# Fitting a minibinder to a charged face of a DUF4258 protein

How do you cover a greasy patch that is surrounded by charges? The target here, a DUF4258 domain-containing protein from Candidatus Daviesbacteria, offers isoleucines, prolines and tyrosines among lysines, arginines and a few acids. A binder must bury the nonpolar surface without leaving charged groups cut off from both water and a partner.

Target sequence, possibly one domain of the protein: MVIKYTKHVYDKLKLQEIIELKINLKTIAGILKNPNTVDESIEPHQSIGSLSRTLSLSVIWKREDGIIKVITFYPARKGRYESKILRRR

Starting minibinder, 70 residues long: QKEYSDEEQKEILIKGPFFEKQKFSPEELKGFSLNELVAIILDPAGFDSPEEAKEALKKNPQKVIDKLNQ

Predicted starting complex, target first:
Amino acid sequence: MVIKYTKHVYDKLKLQEIIELKINLKTIAGILKNPNTVDESIEPHQSIGSLSRTLSLSVIWKREDGIIKVITFYPARKGRYESKILRRR
Amino acid sequence: QKEYSDEEQKEILIKGPFFEKQKFSPEELKGFSLNELVAIILDPAGFDSPEEAKEALKKNPQKVIDKLNQ
Repeated sequence: MVIKYTKHVYDKLKLQEIIELKINLKTIAGILKNPNTVDESIEPHQSIGSLSRTLSLSVIWKREDGIIKVITFYPARKGRYESKILRRR
Repeated sequence: QKEYSDEEQKEILIKGPFFEKQKFSPEELKGFSLNELVAIILDPAGFDSPEEAKEALKKNPQKVIDKLNQ
């Protein structure tokens, strides 16, 4: 799995609130490899994994020529993204 | 009522204050489709689906910008 990241992602990972949530490139890559939920019915795609008992991480990504490009990511309360994905179906 | 084209929606978003703060490279910004821009703003603007966001952008892109800047 080859993963590339936008400049935005690199800069966002430097924000103190993101560092305090222990979100880093390994976190994002881990979610892409073993997501709790994936929505590939839309493009860009969304993969969701767990950060903690109360938080999930949503990773927005697309496929370019066999490479995964991570566009951005968002932490949120658990259930928020999973419910939105079910409504899209 | 005026409905905005895809290119008008992209231009309004990209030149707005939200995307100015995100520090995407110029090449990345120029290369994004409207769908990609919608996915980027979906959670910050509080939309439940890409379809909801696209409809809002088509009808009133300034209102979407206002939501993004809260």

All structures and binding effects here are computational judgments drawn from predicted interfaces, not measurements.

At the start, the binder's fourth helix lies against target Pro44, Ile71, Tyr74 and Tyr81. Binder residues 22 to 28 meet target Lys7, His8 and Asp11, while binder Phe47 and Pro50 reach target Lys84 and Arg88. Each variant is made from the best design so far, the current lead, and compared with it. Edited residues always belong to the binder.

## The flanking loops and helix 4

What is the expected affinity change for the variant combining Gln22Ala, Phe24Glu and Gly46Asp?

Result: A predicted increase, and all three edits enter the current lead. Asp46 forms a salt bridge with target Arg89, where glycine only grazed target Arg80. The binder shifts, and both the backbone hydrogen bond at position 22 and the packing at position 24 move from target His8 to Lys7. No single edit can take the credit.

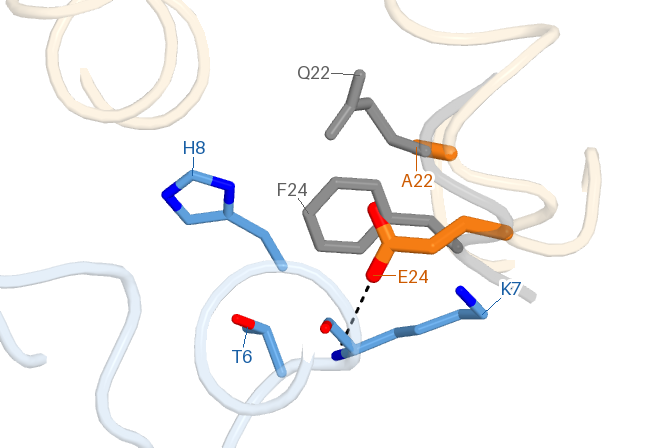
Phe24Glu and Gln22Ala near target Thr6, Lys7 and His8, with old side chains gray, new ones orange and target residues blue. The close-ups each come from a single predicted structure, whose polar contacts are dashed; the text goes by what most predictions agree on, which may be fewer bonds.

Which binds more strongly, the Glu36Tyr variant or the current lead?

Result: The current lead, by a wide predicted margin. Glu36 rests against target Pro44 and Ile71 and forms a salt bridge with target Lys62. Tyrosine trades that charge for a bulky ring, and the binder can no longer be placed reliably.

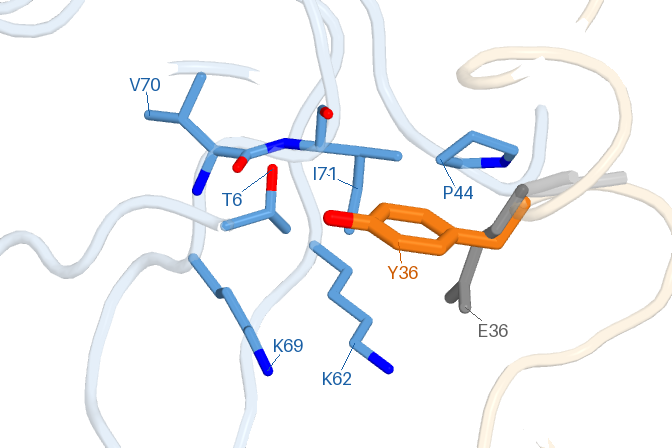
Glu36Tyr overlaid on the earlier pose, near target Pro44, Lys62 and Ile71.

Following Glu36Arg, how does the binder compare with the current lead?

Result: It is predicted to bind far worse, with no dependable pose. Arginine keeps a long, flexible chain but reverses the charge facing target Lys62, which probably turns attraction into repulsion.

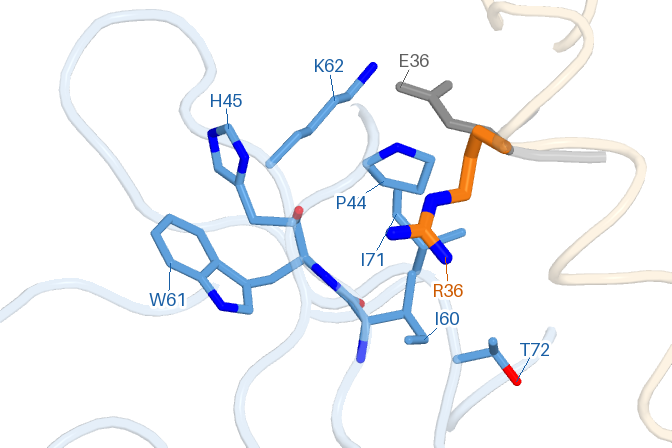
Glu36Arg overlaid on the earlier pose, near target Pro44, Ile60, Lys62 and Ile71.

What happens to affinity with Glu24Asp, Asp46Gln and Pro50Ser together?

Result: It is expected to fall. In a shifted pose, Asp24 forms a salt bridge with target Lys7 but sits near the like charge of target Asp11. Gln46 gives up the bridge to target Arg89, and position 50 has no steady contact before or after. Either electrostatic cost could contribute.

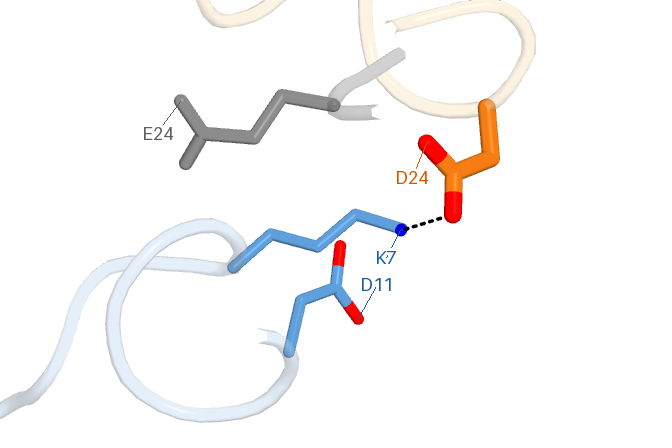
Glu24Asp beside target Lys7 and Asp11.

Rank Glu24Phe against the current lead: which holds the target more tightly?

Result: The variant is predicted to be stronger and becomes the current lead. Glutamate leaned on target Lys7, whereas the restored phenylalanine covers target His8 as well. This suggests that the earlier triple variant gained despite its Phe24Glu edit. Ala22 and Asp46 stay.

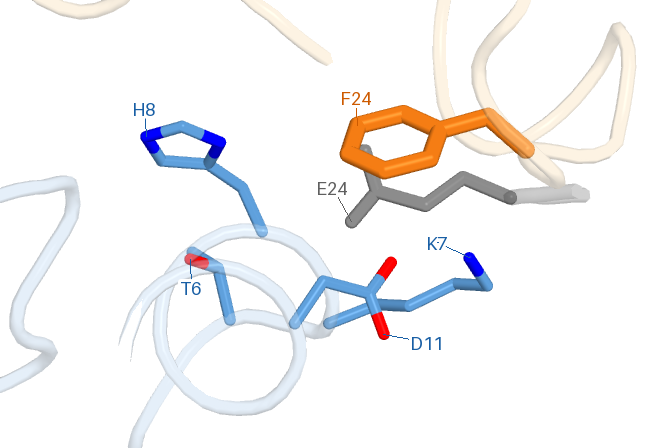
Glu24Phe beside target Thr6, Lys7, His8 and Asp11.

## Helix 4 and the helices around it

How does a binder carrying Glu28Ser, Glu36Pro and Ala39Lys compare with the current lead?

Result: Its modelled binding is far worse, and its placement is uncertain. Glu28 and Ala39 made only glancing contacts, while Glu36 held target Lys62. Proline removes that charge and may distort helix 4, though this variant cannot separate the edits.

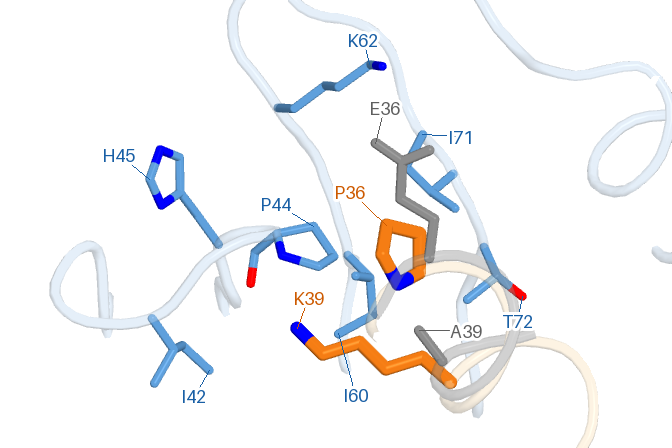
Glu36Pro and Ala39Lys overlaid on the earlier pose, near target Pro44, Ile60, Lys62 and Ile71.

What affinity change is expected from Leu37Phe?

Result: A large computed decrease. Leu37 has no lasting contact with the target, yet phenylalanine leaves the complex without a convincing pose. The contacts do not explain this; perhaps the ring disturbs the binder's own packing.

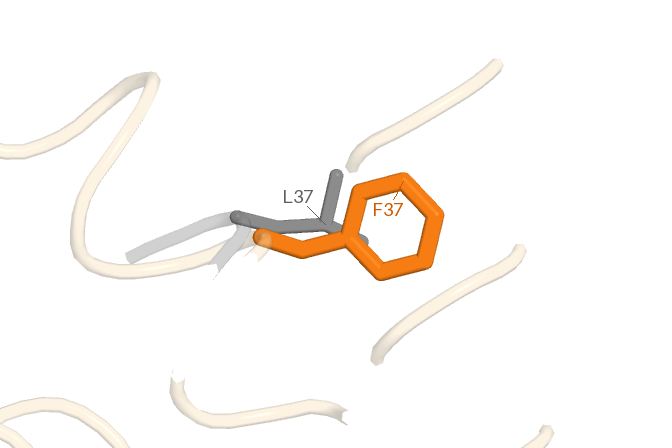
Leu37Phe, with no target residue close enough to draw.

Is Glu51Lys or the current lead the stronger binder?

Result: The prediction favors the current lead. Neither side chain touches the target steadily. One possibility is a longer-range effect, since a positive charge on helix 5 would be poorly suited to the region around target Arg88.

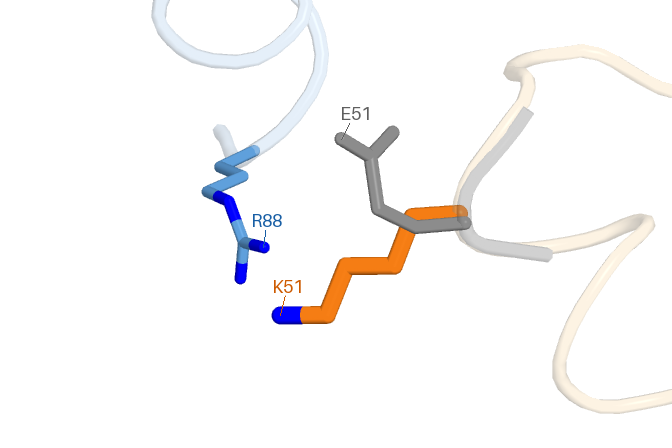
Glu51Lys with target Arg88.

After Phe18Tyr, how does binding compare with that of the current lead?

Result: It is predicted to be far worse. Phe18, in helix 2, only brushes target His8, and tyrosine gains a hydrogen bond to it. That contact does not account for the loss, although partly burying a hydroxyl can cost more than its hydrogen bond repays.

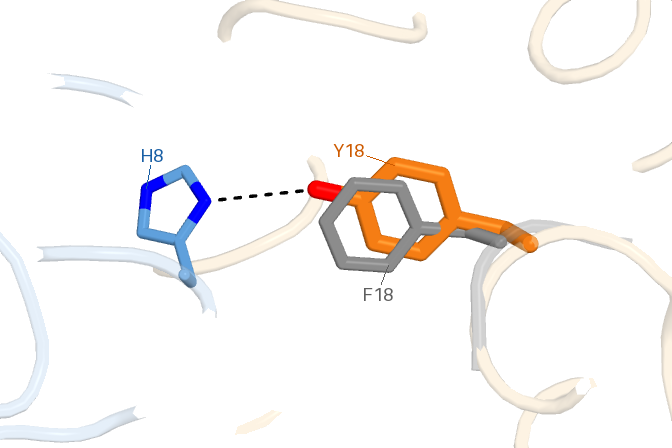
Phe18Tyr beside target His8.

What is the expected effect of Ala39Leu on affinity?

Result: A large predicted drop. Ala39 sits lightly against target Pro44, Ile60, Thr72 and Tyr74. Leucine presses on target Ile42 and Pro44, and the binder moves. Binder Phe24 gains contacts, but Glu36 leaves target Ile71 and Ile40 leaves target His8. The larger side chain seems to lever helix 4 out of place.

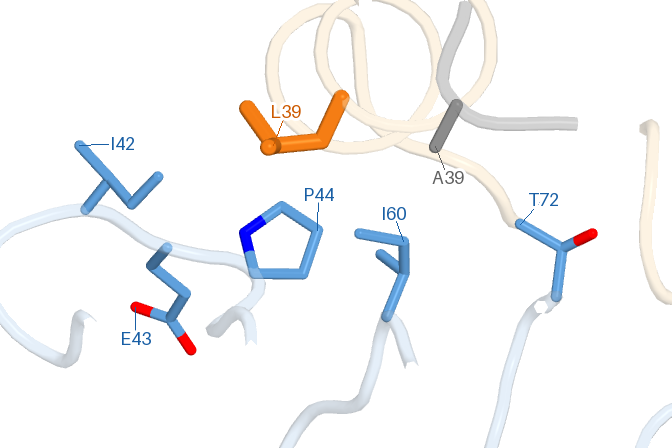
Ala39Leu among target Ile42, Glu43, Pro44, Ile60 and Thr72.

Between Glu51Ile and the current lead, which binds more strongly?

Result: Neither; they are predicted to be about equal, so the current lead stays. Isoleucine, like glutamate, makes no steady contact. The pose shifts and trades contacts elsewhere, with binder Phe24 reaching target Thr6 and Ile71 as Phe32 leaves target Thr6. Set beside Glu51Lys, this suggests that adding a positive charge matters more than losing the negative one.

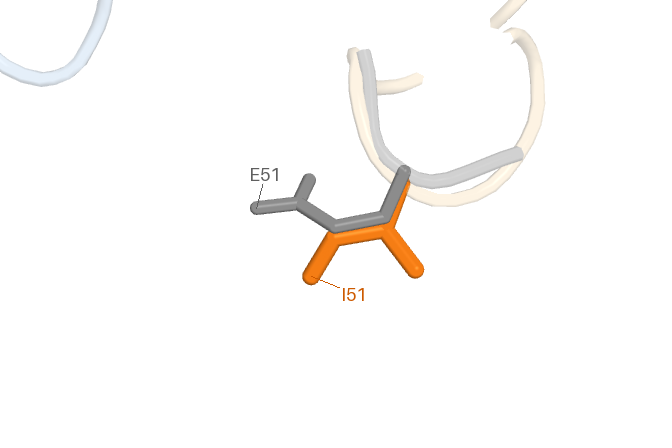
Glu51Ile, with no target residue near enough to show.

With Pro50Trp, how does the binder fare against the current lead?

Result: Its computed binding is worse. Proline had no steady partner, while tryptophan lies across target Pro44, Gln46, Ile60 and Tyr74. However, the binder shifts, and its Asp43 loses a salt bridge to target Lys12 and contact with target Tyr74. The new packing may cost more than it provides.

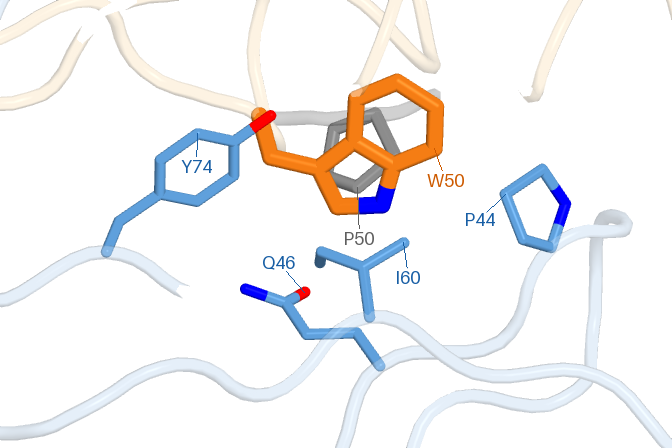
Pro50Trp with target Pro44, Gln46, Ile60 and Tyr74.

## Facing the target's Lys7, His8 and Asp11

What affinity change follows from combining Phe24Tyr, Phe32Leu and Asn35Arg?

Result: A steep predicted decrease, with no trustworthy pose. In the current lead, Phe24 covers target Lys7 and His8, Phe32 meets target Thr6, and Asn35 hydrogen-bonds to the backbone of target Glu43. All three change at once, so the cause remains open.

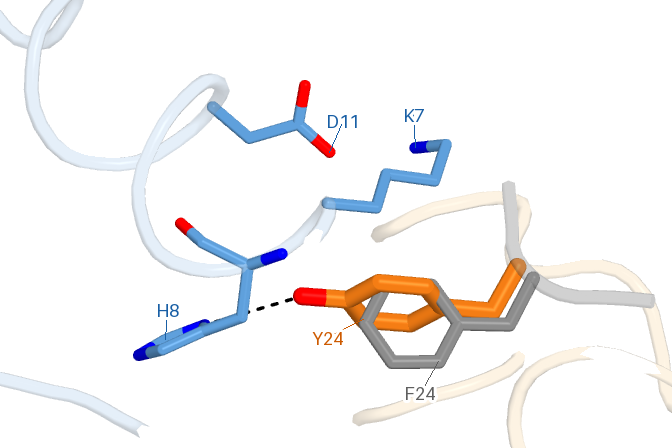
Phe24Tyr near target Lys7, His8 and Asp11.

Set Phe24Lys against the current lead: which is the stronger binder?

Result: The variant is predicted to be far stronger and becomes the current lead. Lysine gives up the ring's contact with target Lys7, keeps that with target His8 and adds a salt bridge to target Asp11. Its hydrocarbon stem and charged tip seem to serve both needs. Elsewhere, binder Phe32 reaches target Ile71 and Ala39 settles on target Ile60, although Glu28 now lies near the like charge of target Asp11.

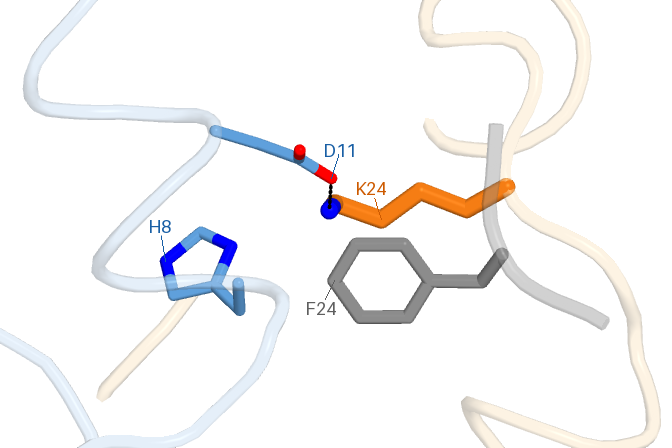
Phe24Lys beside target His8 and Asp11.

Following Glu28Tyr, Glu36Asp and Phe47Tyr, how does binding compare?

Result: It is modelled as far worse than in the current lead. Tyr28 extends the contact from target Lys7 to His8. The shorter Asp36 keeps the bridge to target Lys62 but loses target Pro44, and Tyr47 lacks the backbone hydrogen bonds Phe47 made to target Arg80 and Tyr81. The shifted binder gains hydrogen bonds along helix 4, but its Lys24 parts from target His8 and Asp11. Any of these losses could matter.

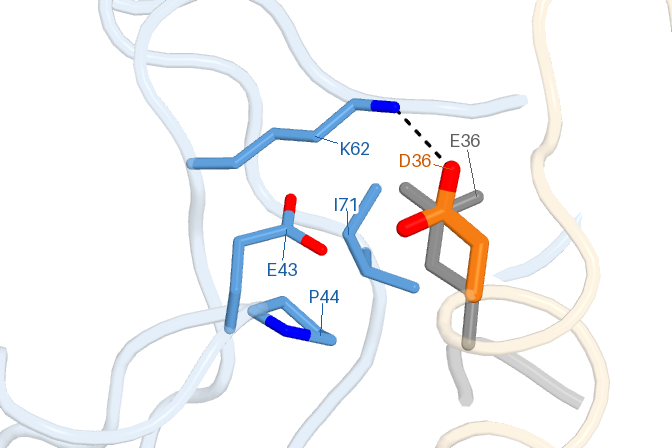
Glu36Asp among target Glu43, Pro44, Lys62 and Ile71.

What is Glu28Gln expected to do to affinity?

Result: Predicted affinity falls sharply. Glutamine still rests on target Lys7 and removes the like charge near target Asp11, which looks helpful on paper. Yet binder Ala39 loses target Ile60, and Ser49 loses target Lys84. The local contacts offer no clear reason, though the acid may be generally attracted to this basic surface.

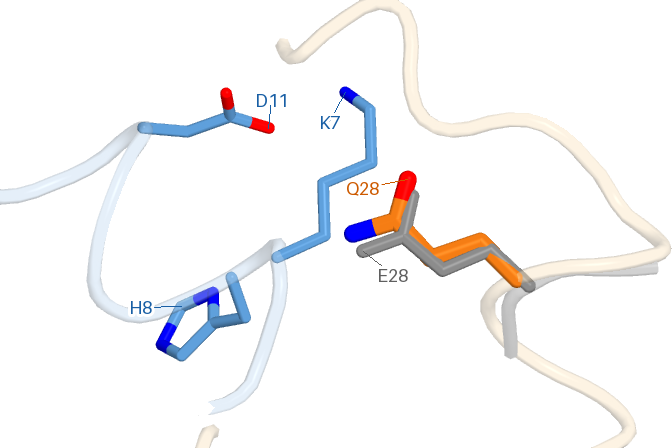
Glu28Gln near target Lys7, His8 and Asp11.

## Around the target's Ile71 and Lys62

Which binds the target more strongly, Phe32Lys or the current lead?

Result: The current lead is predicted to be much stronger. Phe32 lies against target Thr6 and Ile71, and with lysine no reliable pose emerges. A charged tip is probably a poor substitute for a ring on this largely nonpolar spot.

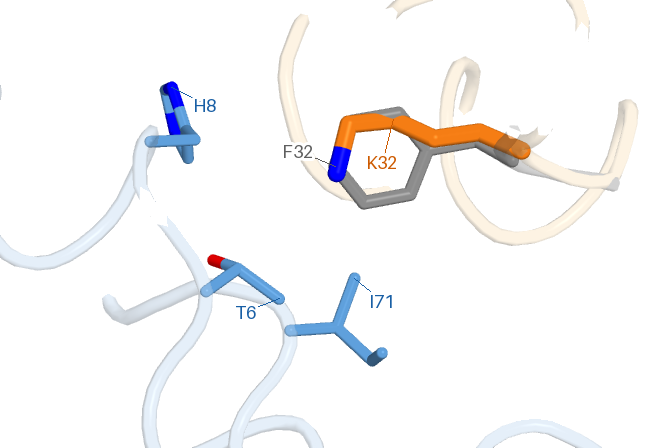
Phe32Lys overlaid on the earlier pose, near target Thr6, His8 and Ile71.

With Glu36Pro alone, how does the binder compare with the current lead?

Result: It is expected to bind far worse, and its position is unresolved. Glu36 evidently earns its place against target Pro44, Lys62 and Ile71 despite the nearby negative charge of target Glu43. Proline offers neither its reach nor its charge, and lacks the backbone hydrogen that helices rely on.

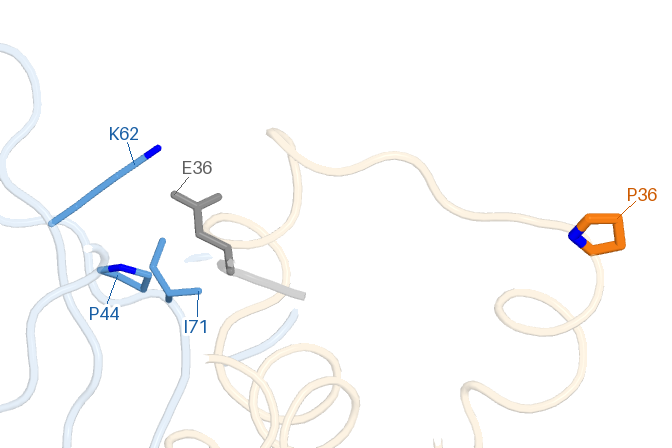
Glu36Pro overlaid on the earlier pose, near target Pro44, Lys62 and Ile71.

What is the expected affinity change for Asn35Phe, Glu36Phe and Leu42Glu together?

Result: A large predicted decrease, with no credible pose. The edits replace the side chains that bond to target Glu43 and Lys62 with rings, and put a charge where Leu42 lay against target Tyr74 and Tyr81. Each is a plausible mismatch, but their shares are unknown.

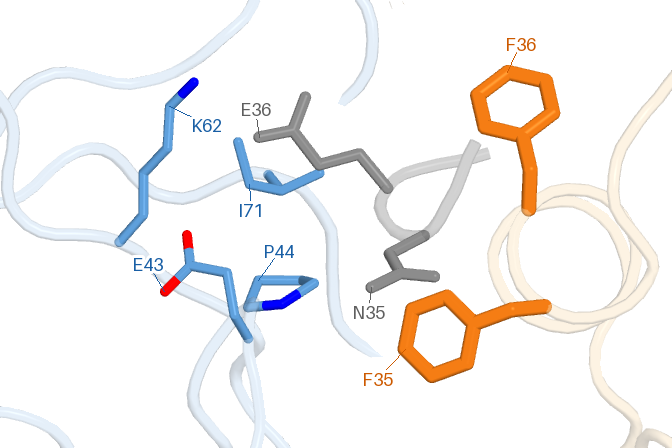
Glu36Phe and Asn35Phe overlaid on the earlier pose, near target Glu43, Pro44, Lys62 and Ile71.

## The whole interface

The best design overall carries Gln22Ala, Phe24Lys and Gly46Asp. It is predicted to bind far better than the starting design, and its interface is modelled with confidence.

Final sequence: QKEYSDEEQKEILIKGPFFEKAKKSPEELKGFSLNELVAIILDPADFDSPEEAKEALKKNPQKVIDKLNQ

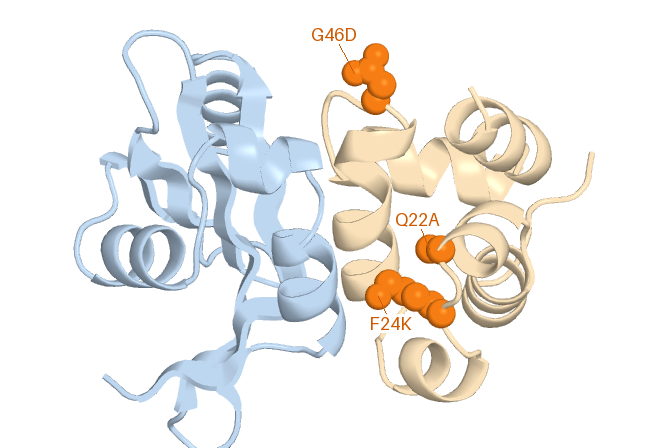
The final complex, with the target pale blue, the binder pale orange and side chains that differ from the start as orange spheres.

The predictions favor a closely fitted, mostly nonpolar center. Binder Phe32 and Ile40 cover target Ile71, a small Ala39 sits on target Ile60, and Leu42 meets target Tyr74 and Tyr81. Alongside them, Asn35 bonds to the target's backbone, and Glu36 combines packing with a salt bridge to target Lys62. Single edits support a ring at 32, a small side chain at 39 and especially glutamate at 36; the other roles are read mainly from the structure.

At the edges, the predictions favor matched charges: lysine at binder position 24 for target His8 and Asp11, and glutamate at 28 beside target Lys7. In the final model, binder Asp46 and Asp48 pair with target Arg80, and Glu51 with target Arg88. Asp46 is never tested alone, however, and Glu51 appears replaceable by isoleucine in an earlier lead.

The predictions argue against positive charge at binder positions 32, 36 and 51, proline or tyrosine at 36, a hydroxyl on Phe18, and added bulk at 37, 39 or 50. On this target, a new contact appears most useful when it leaves the seating of helix 4 intact.